A glutamate on one helix of the target, a probable adenylyl-sulfate kinase from Archaea, marks this binding site. It forms a hydrogen bond with a tryptophan of a 93-residue minibinder, whose strands lie across the neighboring surface.

Target sequence: MTTYKCIEKGIVVWLTGLPGSGKTTIATRLADLLQKEGYRVEVLDGDWARTTVSEGAGFTREERLRHLKRIAWIARLLARNGVIVICSFVSPYKQARNMVRRIVEEEGIPFLEIYVKASLEEVIRRDPKGLYKKALKGELENFTGITDPYEPPENPQLVLDTESNTIEHNVSYLYSLVKAVIE

Starting binder: QSREPVELSEEKKKEALKIFNKALEKLKKENLEAYEEIKKFNLSNPKAGGQGNWITLEFPDGLIAILYGSKVIFLYKPSPDAPHKVAIVDLSQ

All structures and outcomes described here come from computation, and none has been measured in the laboratory. Each candidate is built on the current lead, the best design up to that point, and is compared with it.

## Arg3 to Tyr

The first candidate changes Arg3 to Tyr in a binder loop, where the arginine rests against the target's Arg102. Predicted affinity is much higher, and this candidate becomes the current lead.

The tyrosine keeps that contact and also lies against the target's Arg101 and Glu105. Its ring probably covers more of these long side chains, and removing a positive charge beside target arginines may relieve repulsion.

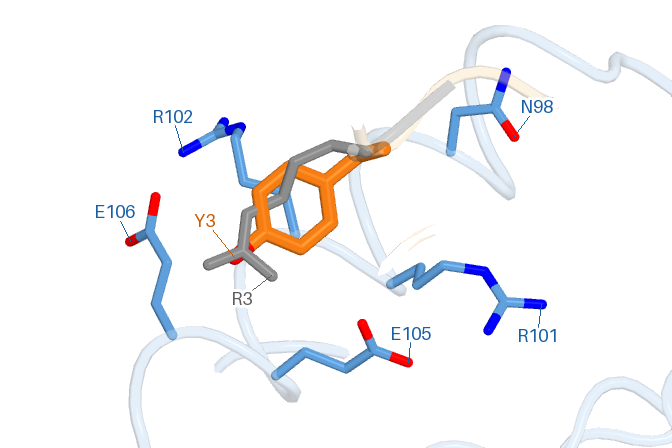
Arg3 to Tyr, with the old side chain in gray, the new one in orange, and the target's Asn98, Arg101, Arg102, Glu105 and Glu106 in blue. In every panel, a dashed line is a polar contact in that particular model; some don't hold up in repeat predictions, and the text doesn't count them.

## Gly49 to Ile

Gly49, in the binder's first strand, only grazes the target's Asn155. Changing it to Ile is predicted to impair binding severely, so the lead stands.

The isoleucine meets the target's Pro156, and the whole binder shifts. The binder's Tyr3 leaves its helix contacts for the target's Tyr115 and Pro152, while the binder's Glu4 forms a salt bridge with the target's Lys117. In this setting, the added bulk seems to force a poorer arrangement.

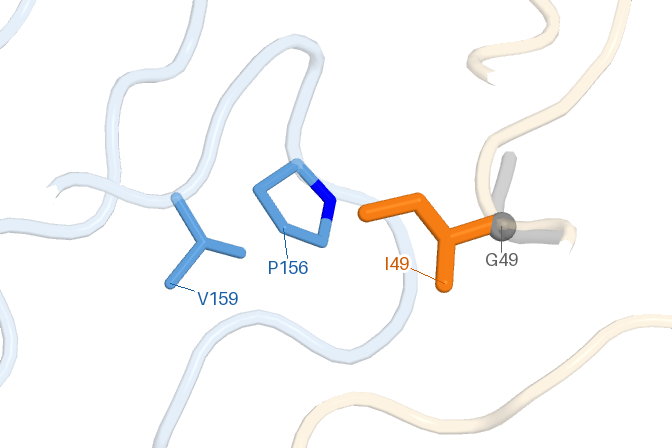
Gly49 to Ile near the target's Pro156 and Val159, with the old binder laid onto the new pose.

## Gln51 to Glu and Asn53 to Ile

This candidate pairs Gln51 to Glu with Asn53 to Ile. The glutamine hydrogen-bonds to the target's Asn98 and touches Arg101, while the asparagine touches the target's Glu105 and bonds to it through its own backbone. The pair comes out far behind in the prediction and is dropped.

Ile53 preserves the asparagine's contacts. Glu51 touches the target's Arg101 and Asn155 but loses the bond to Asn98, as does the binder's Glu4, and the binder's Tyr3 slips off the target's Arg101 and Glu105. A disturbed polar network may be the cause, though neither change can be blamed alone.

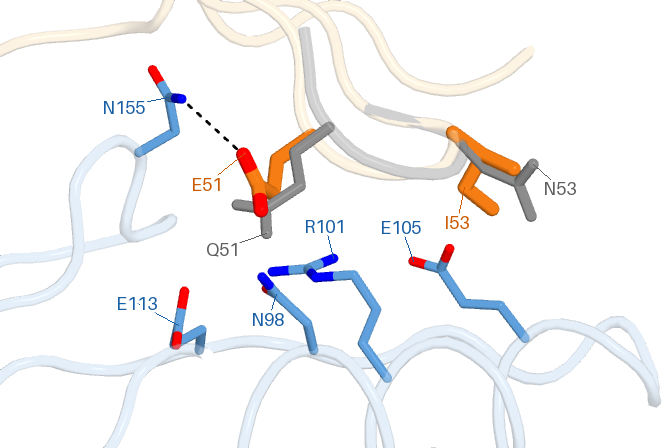
Gln51 to Glu and Asn53 to Ile, with the target's Asn98, Arg101, Glu105, Glu113 and Asn155.

## Glu4 to Asp

Changing Glu4 to Asp shortens a binder loop residue that hydrogen-bonds to the target's Asn98. This is expected to reduce affinity sharply, and the glutamate stays. Aspartate makes the same bond, so the contacts do not explain the loss.

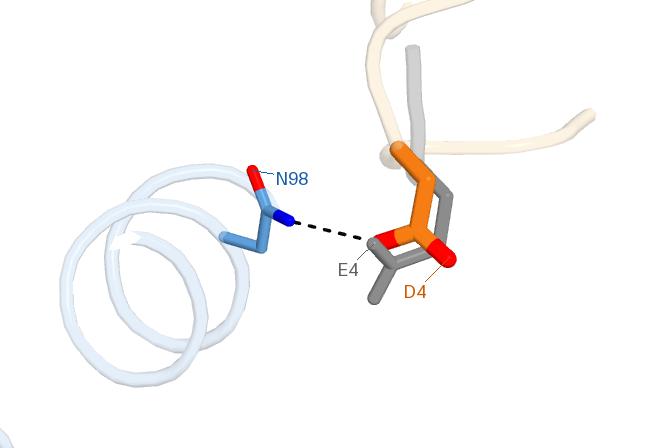
Glu4 to Asp beside the target's Asn98.

## Lys71 to Phe

From the binder's fourth strand, Lys71 hydrogen-bonds to the backbone of the target's Ala180, Val181 and Glu183. Changing it to Phe is computed to be highly unfavorable, and the lysine is retained.

The candidate cannot be placed reliably on the target. A likely reason is that backbone carbonyls at the end of a helix welcome a hydrogen bond donor and a positive charge, and a phenyl ring offers neither.

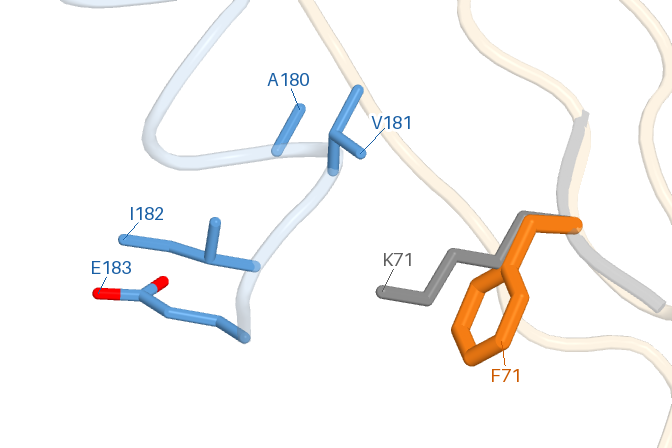
Lys71 to Phe, laid onto the earlier design's pose, with the target's Ala180, Val181, Ile182 and Glu183.

## Val86 to Phe

Val86, on the binder's fifth strand, sits against the target's helical residues Tyr173, Ser176 and Leu177. With Phe here, predicted affinity is much lower, and the change is discarded. No trustworthy binding arrangement emerges, perhaps because the ring is too large for the space between strand and helix.

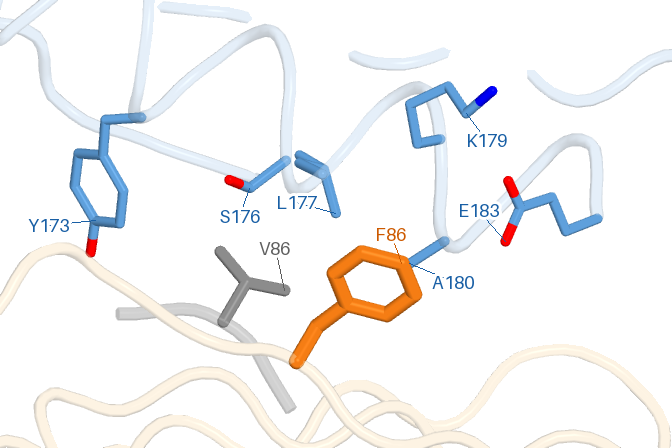
Val86 to Phe, with the target's Tyr173, Ser176, Leu177, Lys179, Ala180 and Glu183.

## His84 to Met

The binder's loop residue His84 hydrogen-bonds to the target's His169 and lies against both it and Tyr173. Changing His84 to Met is predicted to impair binding greatly, leaving the lead as it is.

Methionine touches only the target's Tyr173, and the binder's Val86 loses contact with that residue. The histidine probably supplies a polar bond and a flat surface that a flexible, nonpolar chain cannot replace.

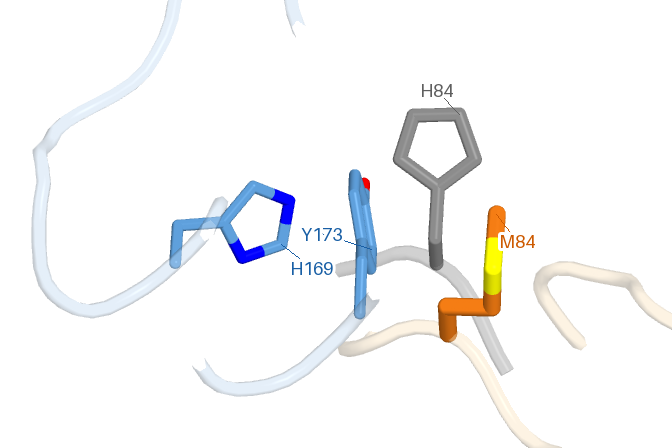
His84 to Met beside the target's His169 and Tyr173.

## Leu75 to Phe

Leu75, on the binder's fourth strand, lightly brushes the target's Gln157, Leu158, Tyr173 and Leu177. The candidate with Phe here comes out far behind in the prediction and is set aside. Its position on the target is uncertain, which suggests that the loose fit around leucine still leaves too little room for a rigid ring.

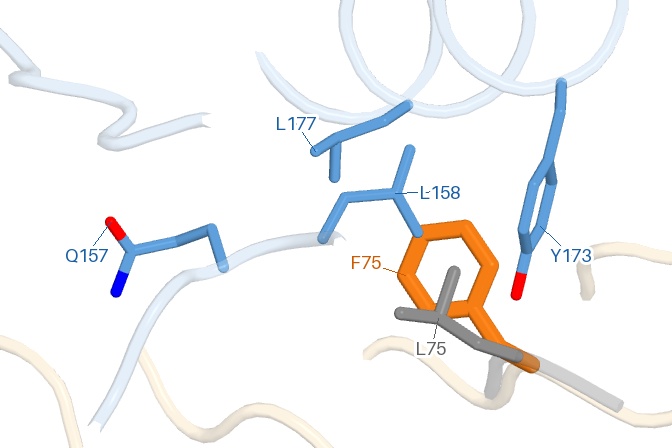
Leu75 to Phe among the target's Gln157, Leu158, Tyr173 and Leu177.

## Leu75 to Ile

Changing Leu75 to Ile puts a side chain of equal size among the same light contacts. This is expected to reduce affinity substantially, so leucine remains.

Isoleucine settles against the target's Tyr173, but the binder's His84 no longer packs against the target's His169. Taken with the phenylalanine result, this suggests that shape matters here as well as volume, since isoleucine branches closer to the backbone.

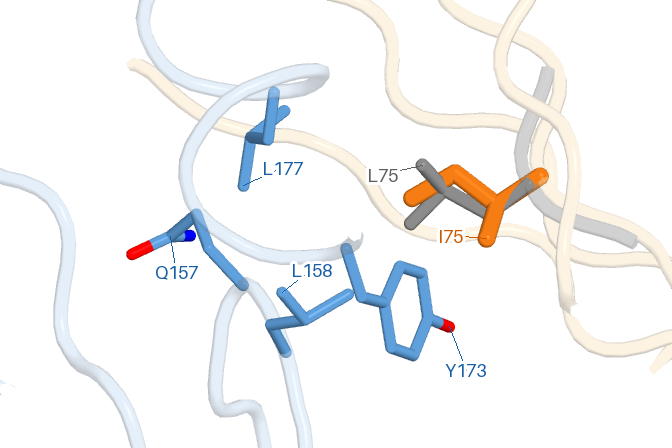
Leu75 to Ile among the target's Gln157, Leu158, Tyr173 and Leu177.

## Ile88 to Ala

Ile88, on the binder's fifth strand, rests on the target's Ala180. Changing it to Ala is predicted to improve binding, and the candidate becomes the current lead.

The alanine hardly reaches that target residue, so added contact does not explain the gain. A smaller side chain may let the strand settle more comfortably along the helix.

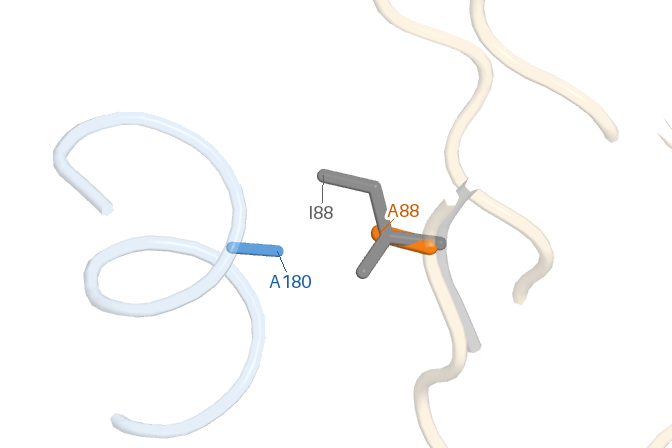
Ile88 to Ala opposite the target's Ala180.

## Val86 to Tyr

The binder's Val86 still contacts the target's Tyr173, Ser176 and Leu177. Changing it to Tyr is computed to be strongly unfavorable, and valine is kept.

The tyrosine lies along the target's Ser176, Lys179 and Ala180 and hydrogen-bonds to Glu183, while the binder's Ile73 trades the target's Leu177 for Val181. As with phenylalanine, the ring seems not to fit valine's place, and a new hydrogen bond apparently cannot repay the lost packing.

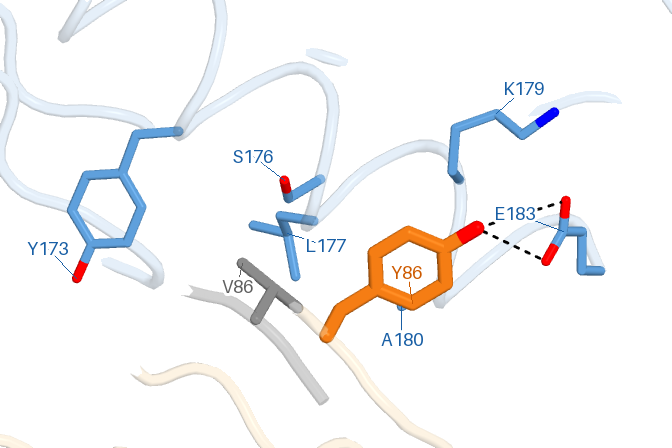
Val86 to Tyr, with the target's Tyr173, Ser176, Leu177, Lys179, Ala180 and Glu183.

## Pro5 to Val

Pro5, in a binder loop, touches the target's Glu154. With Val here, predicted affinity is about the same, and the lead stays.

Valine adds contact with the target's Asn155. The binder's Gln51 gains a hydrogen bond to the target's Arg101, while the binder's Glu4 loses its bond to the target's Asn98. These differences may cancel.

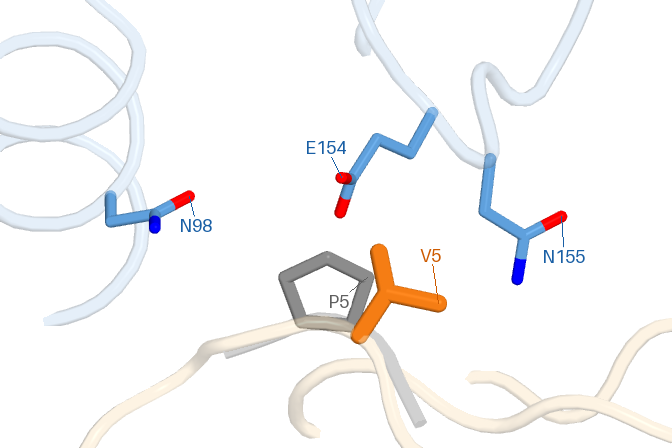
Pro5 to Val, with the target's Asn98, Glu154 and Asn155.

## Asn45 to Gly

Changing Asn45 to Gly removes a binder loop side chain that has no lasting contact with the target. The change is computed to be roughly neutral and is not adopted. Glycine also stays clear of the target, which probably explains the result.

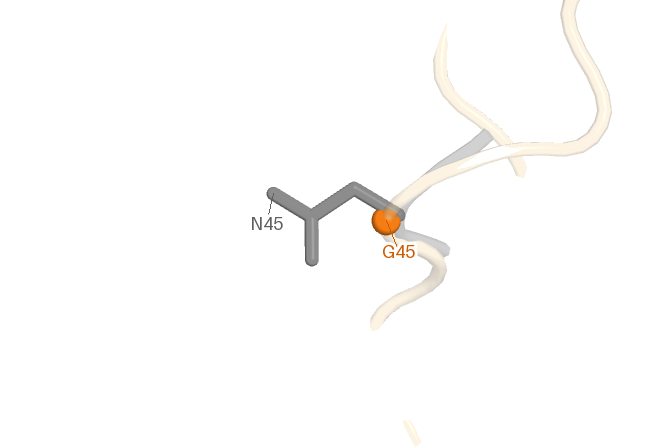
Asn45 to Gly, with no target residue near enough to be drawn.

## Gly49 to Ile and Ile66 to Leu

This candidate combines Gly49 to Ile with Ile66 to Leu. The glycine skims the target's Asn155, and the isoleucine, on the binder's third strand, lies against the target's Gln157. Together the changes are expected to enhance affinity, and both enter the current lead.

Ile49 now rests on the target's Asn155, and Leu66 keeps the contact with the target's Gln157. The binder's Pro5 also reaches Asn155, and its Gln51 gains hydrogen bonds to the target's Arg101 and Asn155, although its Trp54 loses packing against the target's Phe111. A closer fit around the target's Asn155 may explain the gain.

Gly49 to Ile alone is computed to be very unfavorable on an earlier lead, so its effect appears to depend on its surroundings. Leu66 is never tried alone, and the lead has also acquired Ala88, so neither change earns separate credit.

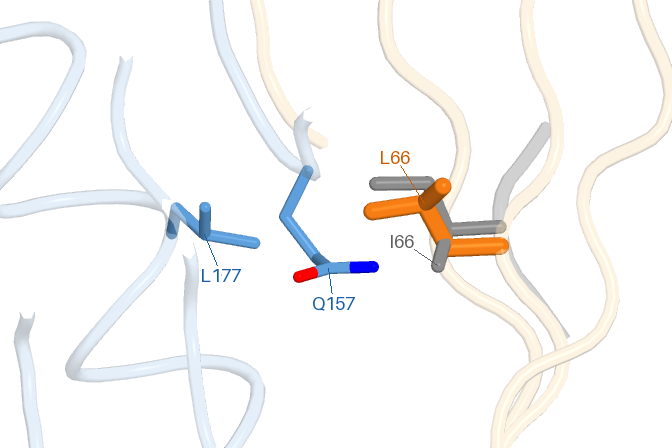
Ile66 to Leu, with the target's Gln157 and Leu177.

## Lys18 to Glu

Changing Lys18 to Glu reverses a charge on the binder's first helix, where the lysine makes no persistent target contact. The candidate comes out about level in the prediction and is not carried forward. Glutamate finds no partner on the target either, and is probably too distant to matter.

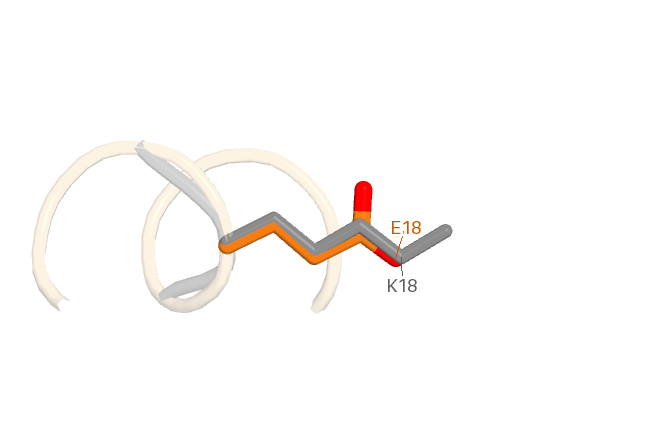
Lys18 to Glu, with no target residue close enough to show.

## Glu4 to Arg

In the current lead, Glu4 only just reaches the target's Asn98. Changing it to Arg leaves predicted affinity essentially unchanged, so glutamate remains.

Arginine makes the same faint contact. Charge here seems unimportant in this lead, and the earlier result with aspartate remains unexplained.

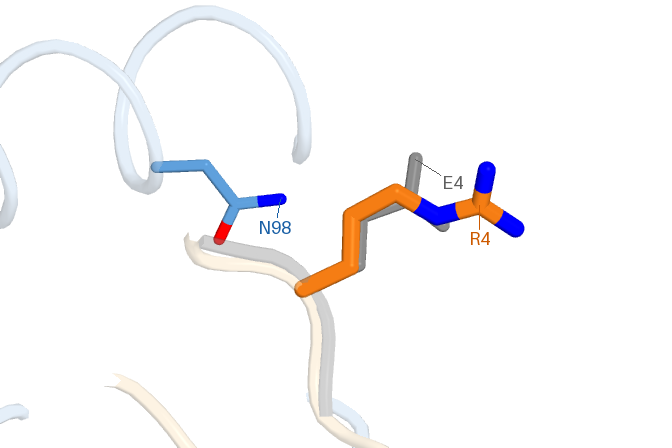
Glu4 to Arg beside the target's Asn98.

## Asn53 to Tyr

The binder's loop residue Asn53 touches the target's Glu105 and offers it a backbone hydrogen bond. Changing Asn53 to Tyr is expected to have little effect on affinity, and the lead holds.

Both contacts survive, as they do with isoleucine, probably because they depend little on the side chain. Elsewhere, the binder's Tyr3 gains a hydrogen bond to the target's Glu105, and the binder's Gln51 loses its bond to the target's Asn155.

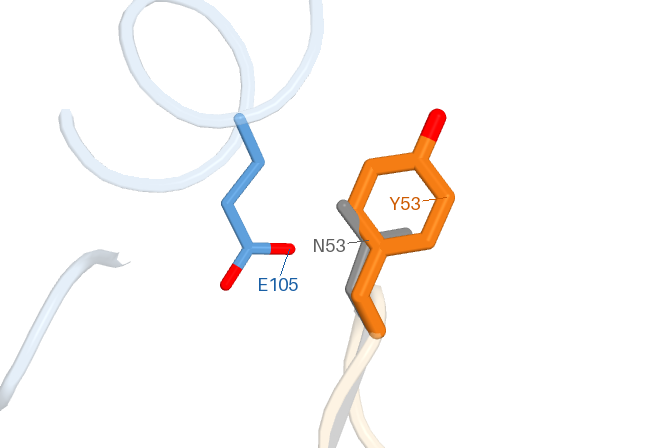
Asn53 to Tyr beside the target's Glu105.

## Lys71 to Arg

Changing Lys71 to Arg alters the binder side chain that bonds to the backbone of the target's Ala180, Val181 and Glu183. Predicted affinity is about equal, and lysine stays.

Arginine keeps the bonds to the target's Ala180 and Glu183. Set beside the phenylalanine result, this suggests that either positively charged donor can serve.

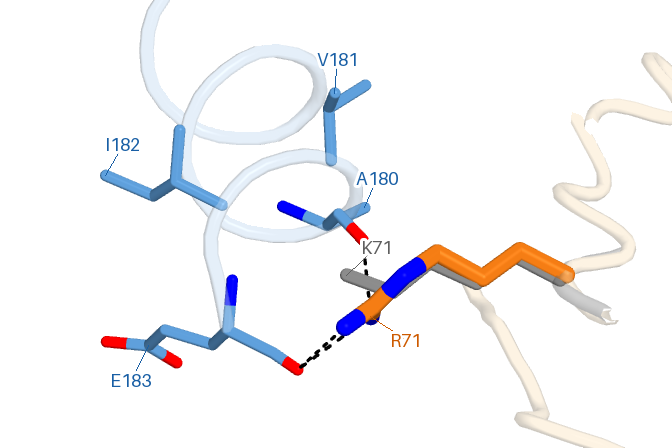
Lys71 to Arg, with the target's Ala180, Val181, Ile182 and Glu183.

## What this target wants from a binder

The best design overall carries Arg3 to Tyr, Gly49 to Ile, Ile66 to Leu and Ile88 to Ala. Its interface is modelled with confidence, and its predicted affinity is much higher than that of the starting binder.

Final binder: QSYEPVELSEEKKKEALKIFNKALEKLKKENLEAYEEIKKFNLSNPKAIGQGNWITLEFPDGLIALLYGSKVIFLYKPSPDAPHKVAAVDLSQ

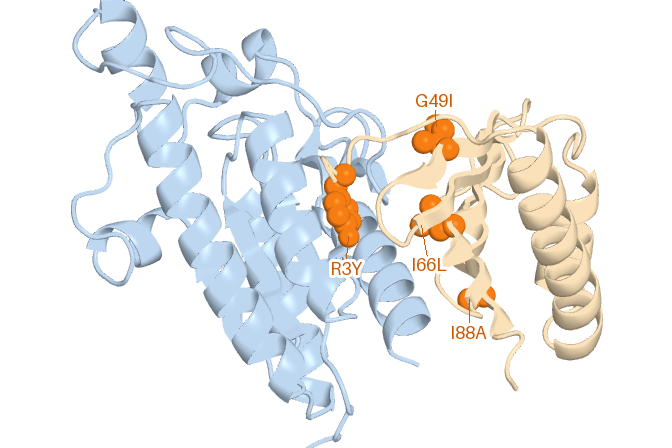
The final complex, with the target in pale blue, the binder in pale orange, and side chains that differ from the start as orange spheres.

Against the target's Arg101, Arg102 and Glu105, the predictions strongly favor tyrosine over arginine at binder position 3. Nearby, they favor keeping the binder's Gln51, whose neutral amide bonds to the target's Asn98, Arg101 and Asn155. The binder's aliphatic Ile49 and Leu66 are favored together, against the target's Asn155 and Gln157. The binder's Trp54 bonds to the target's Glu105 and the backbone of Phe111, while the binder's Tyr68 and Ile73 cover nonpolar surface, though alternatives at these positions are untested.

Along the target's last helix, the predictions favor a binder with histidine at 84, a compact valine at 86, leucine at 75 and a small alanine at 88, with lysine or arginine at 71 to meet the backbone at the helix end. They argue against aromatic rings at binder positions 71, 75 and 86, against methionine at 84, and against isoleucine at 49 without its accompanying changes. Even the conservative Leu75 to Ile and Glu4 to Asp carry large predicted costs, whereas binder positions 5, 18, 45 and 53 tolerate the single changes tried.